# A nanobody against an Exiguobacterium SMI1/KNR4 family protein

The starting design was a 119-residue nanobody that lay against its target, an SMI1/KNR4 family protein from an unclassified Exiguobacterium, using its framework as well as all three CDR loops. Every structure and binding effect described here was computed rather than measured.

Target sequence: MEVEQIVKATKEIYGETSNIYVGYGRTKLVSFSYGDPLTEEEIERFEEKTKWVVPAAFRNFLRLHNGAVLFDDPEYGGGPEILSLDNIVLMNQFYKLGLRSWYPIVDLHVSVILIDSERVKAGRDDYLIWMWKTGAIEDAQYLNVEFTVWLDRFIVTHGEDFWLW

Starting nanobody: QVQLAETGGGLVQPGGARTLSCAASESLDSIDVVGWYRQAPGKPRELVAEINTEDETLYGDSLKGRFTISRDNAANTVNLQMNNLAPEDTALYYCNAKRFRGKDHRAYWGQGTQVTVSS

Predicted starting complex, target first:
Amino acid sequence: MEVEQIVKATKEIYGETSNIYVGYGRTKLVSFSYGDPLTEEEIERFEEKTKWVVPAAFRNFLRLHNGAVLFDDPEYGGGPEILSLDNIVLMNQFYKLGLRSWYPIVDLHVSVILIDSERVKAGRDDYLIWMWKTGAIEDAQYLNVEFTVWLDRFIVTHGEDFWLW
Amino acid sequence: QVQLAETGGGLVQPGGARTLSCAASESLDSIDVVGWYRQAPGKPRELVAEINTEDETLYGDSLKGRFTISRDNAANTVNLQMNNLAPEDTALYYCNAKRFRGKDHRAYWGQGTQVTVSS
């Protein structure tokens, strides 16, 4: 399954707004918003500026959307956010997240999912990390899935932190 | 439980200025990061500014120089001064508070205040 297929299916199922079941007979209204696509040149410029490496799966997402907010509360906001390239840099600078080779890609507000550039360079697929935004590096958790698998599971679980189950 | 109340939104002419205020129900000293986010219809929510307990600030890349975040500990508010507003600044502006206490990490959101810059 490719990132493009997951994004297409998500848009077909949920549209811009949708009621979803949240258990025990309850529903909630959620919304989805997506950034504009990036060119390959824009992604390459980001890599050159930061010295970070963007894995193929996340690159494919960025070619569709420079950021997204998923399962958002249409009135209050606060849904999980796949970060735009600019917001990746800003978030990393403010929160001083982890090792220099790590960069955030999903904002879960009090926690974050990051990519380990060194593992991407080594051709590894287990480059996703979860940590608290103020957490110690020692408390960070590798998710042992690559971005496409993470995104699919995140959508299927309606934006739940499934890796913490 | 932290409750946040935004005020200061409304209709503004291009080039105008406006201050948004976020009142917190608990002391700002107990909150690690307070910030402002905005969302225009059909666009992802974007960071506008954040401020921490050491008064370090973070601004969205396109917003530098026009927007200023500050803490008013006496009033227990976090304020966003917006200058030289343009139609592209039209959005719902949300206050957000983050508290990081050991393993107890929580985020709180306000209802938002609408800023509309006439075109």

Numbering runs sequentially along each chain and follows no antibody scheme. The binder's V33, E50 and L58 gathered around target F94, while binder E56 formed a salt bridge with target K96. In CDR3, K98, F100 and H105 covered the target's H109, V110 and W132 through T134. Framework residues R45, Y94, W109 and Q111 met the target loop around Y76.

## CDR3 and the surface around target V110

Step 1 was D55G+H105R. D55 had no steady partner, and H105 rested on target V110 and W132. Checked in silico, the pair looked like a downgrade, so the starting design remained the reference, the best design so far. The variant could not be placed confidently on the target, leaving no contacts to interpret.

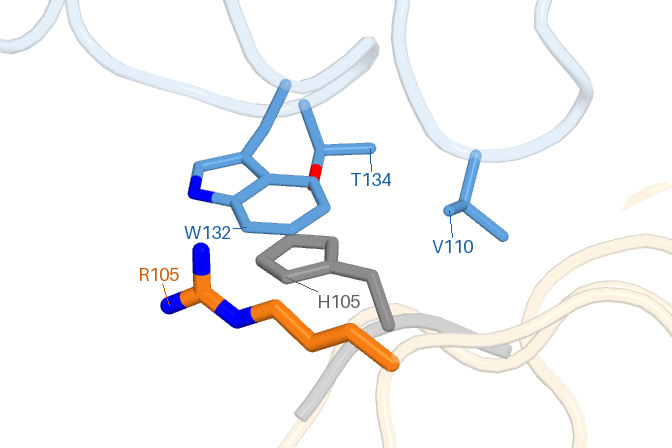
H105R near target V110, W132 and T134, with the old side chain in gray, the new one in orange and target residues in blue. Each close-up shows one of several predicted models, with close polar atoms joined by dashes; the text follows the consensus of the predictions, so the two can differ.

Step 2 was D29A+V34M+F100L+H105R. D29 and V34 made no lasting contact, F100 lay against target V110, K133 and T134, and H105 against target V110 and W132. The model suggested that the set enhanced recognition, and it became the reference. L100 and R105 kept their predecessors' partners, while target T134 gained a backbone hydrogen bond with binder L100 and contact with binder R101. Framework R45 let go of target G78 and G79. A smaller leucine may have let CDR3 settle closer, but no single replacement could be credited.

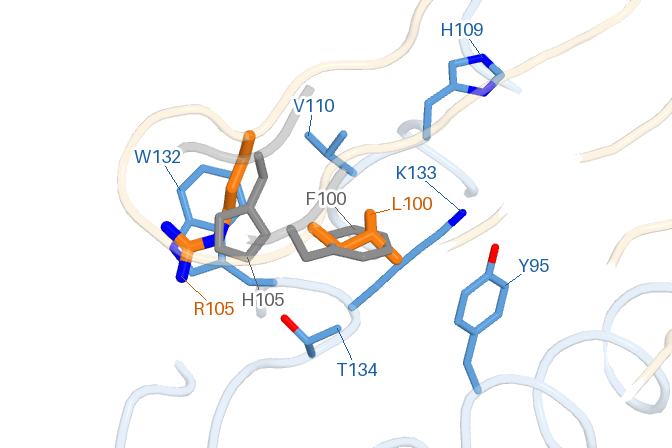
F100L+H105R among target V110, W132, K133 and T134.

Step 3 was K103R+R106A. K103 had no regular contact, and R106 only grazed target V110. Predicted affinity improved, and both replacements were carried forward. R103 and A106 were just as peripheral, so the contacts did not explain the gain.

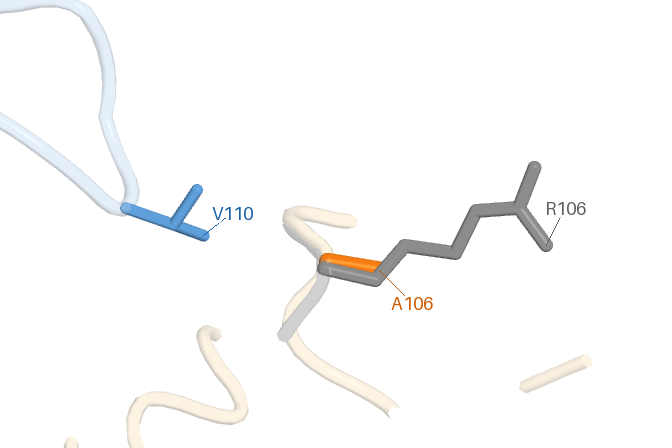
R106A beside target V110.

## Around target F94 and the adjoining CDR3 site

Step 4 was T57L+Y59F+R99M+R105K. The first three residues brushed target F94, L90 and V110, respectively, while R105 leaned on target V110 and W132. For this binder, the set was predicted to hinder binding greatly, and it was dropped. The new residues made similar contacts, but binder R101 lost target T134. CDR3 may have shifted, though the responsible replacement was unclear.

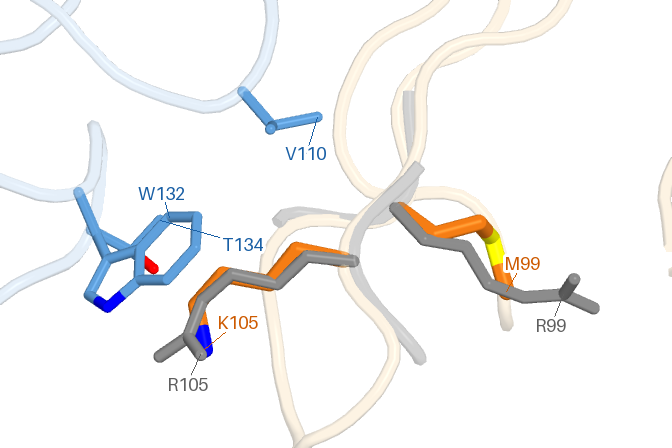
R105K+R99M near target V110, W132 and T134.

Step 5 was V33A+E56D. In the reference, V33 nestled against target F94 and Y95, and E56 paired with target K96. The modelled hold became much looser, and neither replacement was kept. A33 scarcely reached target Y95, and D56 skimmed target F94 without forming the salt bridge. Both side chains were probably too short: aspartate retains glutamate's charge but lacks one methylene of its reach.

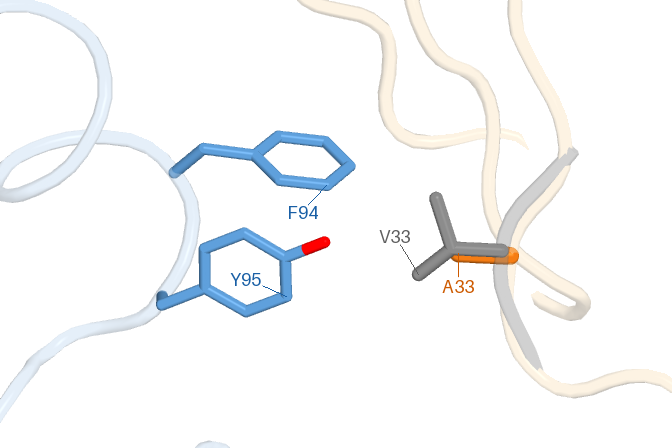
V33A beside target F94 and Y95.

Step 6, E56L+Y59F, changed the partner of target K96 and a residue at the edge of target L90. Against the reference, predicted binding was weaker, and the pair was discarded. L56 traded the salt bridge for contact with target F94, while F59 stayed marginal. The added hydrophobic contact may not have repaid the lost charge pair.

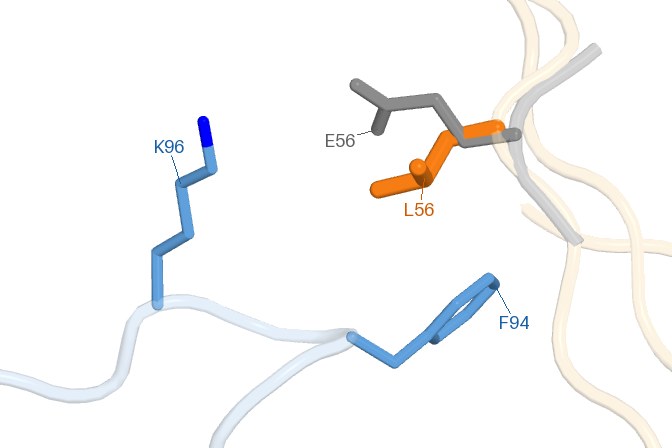
E56L with target F94 and K96.

Step 7 was L58N+Y59T+R99N+R105W. L58 sat against target L90 and F94, and R105 against target V110 and W132, while Y59 and R99 grazed target L90 and V110, respectively. In silico, this looked like a downgrade, and the reference stood. The replaced positions kept their partners, but binder V33, E56 and R101 lost target Y95, K96 and T134, respectively. A polar asparagine on a hydrophobic patch was one plausible source of the disturbance.

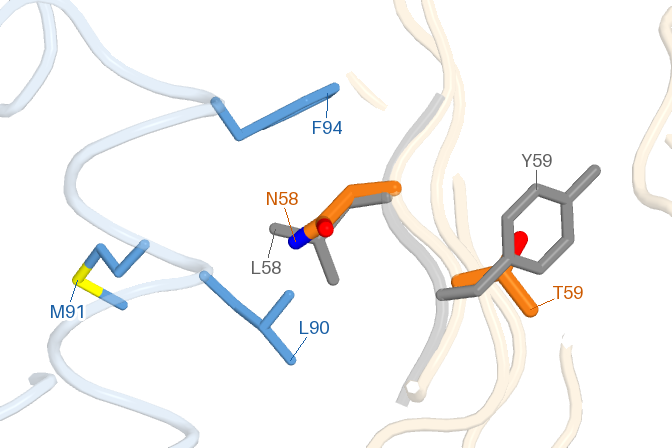
L58N+Y59T near target L90, M91 and F94.

Step 8 was I51W, at a residue in only glancing contact with target F94. The model suggested that it hindered recognition, and it was left out. W51 engaged the target no further, although framework R45 regained its contact with target G78 and its hydrogen bond to the target G79 backbone. The contacts did not explain the loss; perhaps the bulky ring strained the nanobody itself.

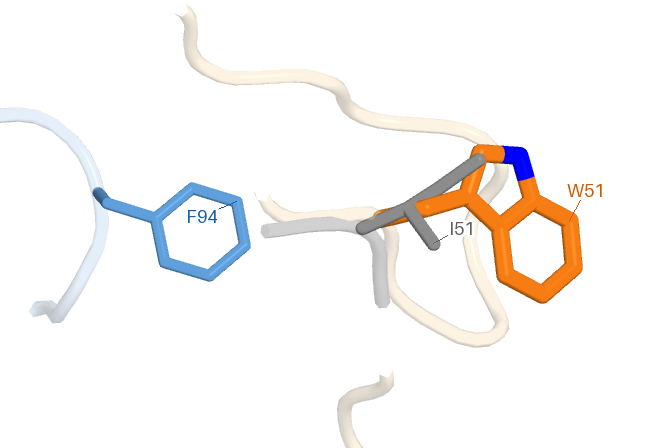
I51W near target F94.

Step 9 was Y59V, replacing a tyrosine that lightly touched target L90. Computed affinity improved, and V59 joined the reference. Valine was equally marginal at the interface, so the benefit may have come through the shape of CDR2. Phenylalanine and threonine had appeared here only in combinations, leaving their own effects unknown.

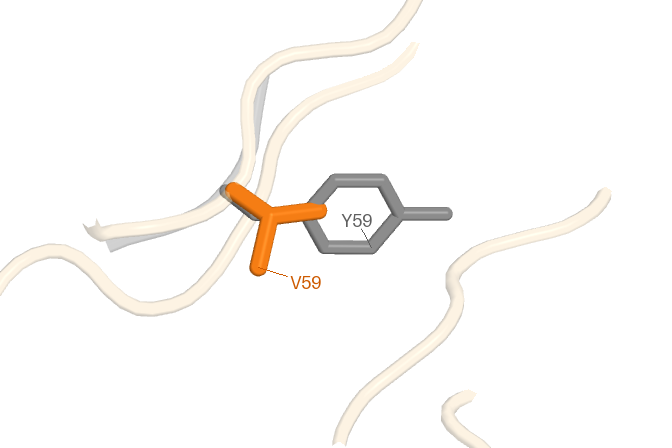
Y59V, with no target residue close enough to be drawn.

## CDR1 and CDR3 from target Y95 to T134

Step 10 was V33I+E56D+R99K+L100F. V33 contacted target F94 and Y95, E56 bridged to target K96, R99 brushed target V110, and L100 covered target V110, K133 and T134. For this binder, the set was predicted to hinder binding severely, and it was rejected. No reliable placement emerged, so the cause could not be traced. E56D had now appeared in two large predicted losses, but never alone.

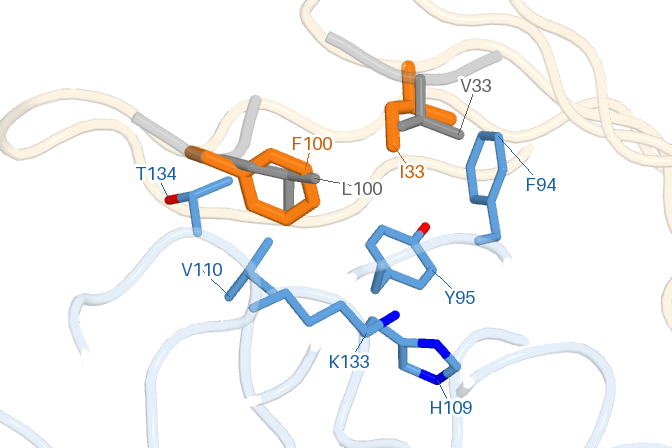
L100F+V33I among target F94, Y95, V110, K133 and T134.

Step 11 was K98V+A107W. K98 lay against target H109, close to the like charge of target K133, and A107 just reached target H109 and V110. The modelled hold became far looser, so the reference was retained. V98 only skimmed target H109 and V110, W107 settled on target G78 and H109, and binder R101 lost target T134. Any relief from removing the charge was apparently outweighed, perhaps by lost packing or by tryptophan displacing CDR3.

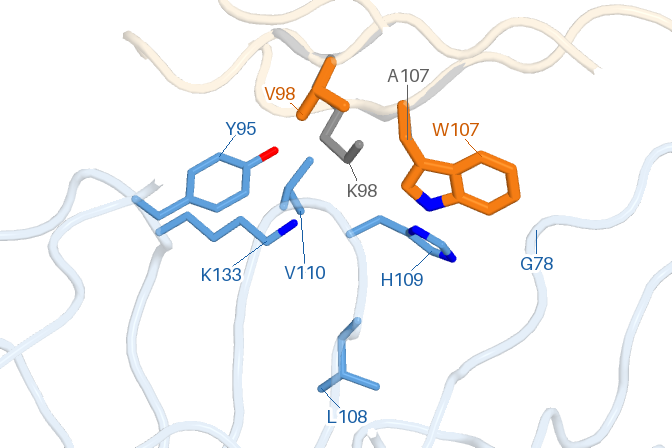
A107W+K98V near target G78, H109, V110 and K133.

Step 12 was K98Y, changing only that lysine beside target H109 and K133. Predicted binding was stronger than in the reference, and Y98 was adopted. It preserved the packing against target H109 and added a hydrogen bond to it. Tyrosine probably removed the charge repulsion while supplying bulk and a polar tip, both of which valine lacked.

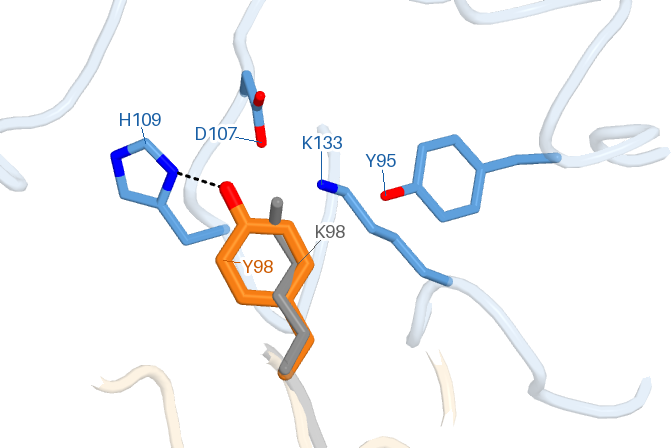
K98Y with target Y95, D107, H109 and K133.

Step 13 was L100T. The leucine spanned target V110, K133 and T134, with a backbone hydrogen bond to the last. Checked in silico, this looked like a large downgrade, and leucine stayed. T100 kept its contacts with target T134 and added a hydrogen bond there, while binder A107 gained contact with target H109. However, threonine no longer covered target V110 or K133, suggesting that nonpolar reach mattered more than the extra bond.

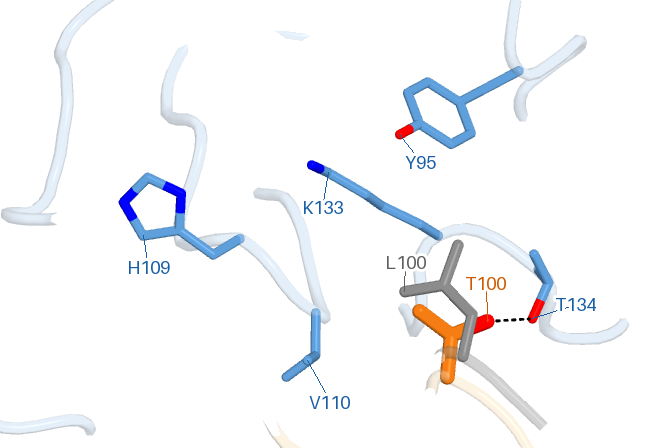
L100T near target V110, K133 and T134.

Step 14 was V33Y, at the valine tucked against target F94 and Y95. The model suggested that it greatly hindered recognition, and it was not kept. Y33 touched the same residues, so the contacts alone gave no explanation. The site probably had too little room to hold a ring comfortably.

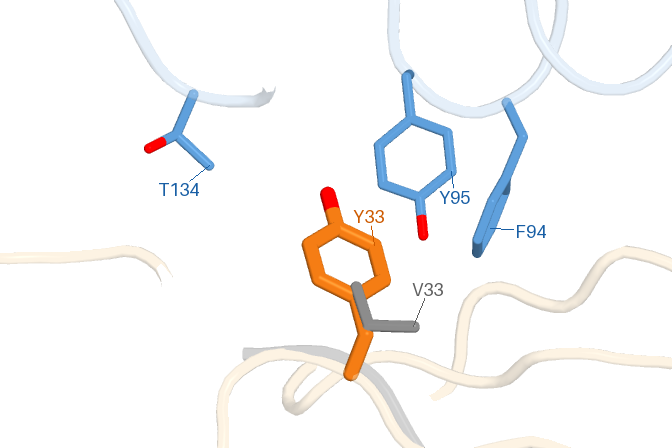
V33Y with target F94, Y95 and T134.

Step 15 was L100W+R101E+R105L+A106D. L100, R101 and R105 together covered target V110 and W132 through T134, while A106 grazed target V110. For this binder, the set was predicted to hinder binding sharply, and it was set aside. Its position on the target was too uncertain to assign contacts. Crowding by tryptophan or the swing toward negative charge could have contributed.

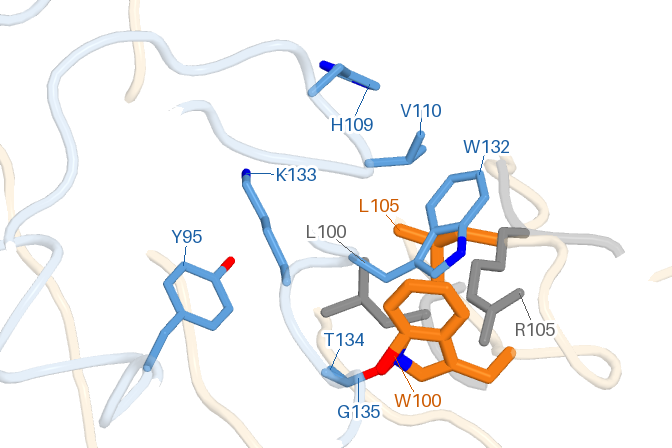
L100W+R105L among target V110, W132, K133 and T134.

## The interface as a whole

The best design was the reference established in step 12. It carried D29A+V34M+Y59V+K98Y+F100L+K103R+H105R+R106A, had a confidently modelled interface, and was predicted to bind far better than the start.

Final nanobody: QVQLAETGGGLVQPGGARTLSCAASESLASIDVMGWYRQAPGKPRELVAEINTEDETLVGDSLKGRFTISRDNAANTVNLQMNNLAPEDTALYYCNAYRLRGRDRAAYWGQGTQVTVSS

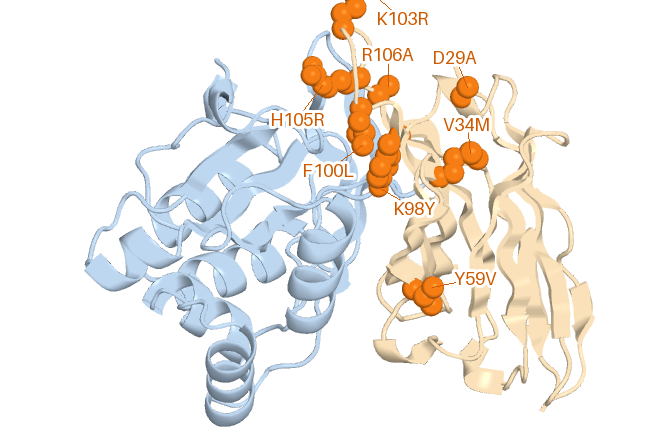
The final complex, with the target in pale blue, the binder in pale orange and side chains that differ from the start as orange spheres.

Around target F94, the predictions favored a binder with compact V33, hydrophobic L58 and a glutamate at 56 long enough to reach target K96. Valine was preferred to tyrosine at binder position 59, despite little direct contact. Binder E50, hydrogen-bonded to target Y95, and framework P44, R45, Y94, W109 and Q111 also carried the interface but were never varied.

In CDR3, the predictions favored tyrosine at 98 to pack and hydrogen-bond with target H109, and leucine at 100 to span target V110, K133 and T134. Binder R101 and R105 completed that patch, though neither was tested alone. The clearest things to avoid were a bulky ring at binder position 33 or 51 and a short polar residue at 100. With less certainty, the combined replacements also argued against shrinking binder residue 33 or 98, or giving up the salt bridge to target K96.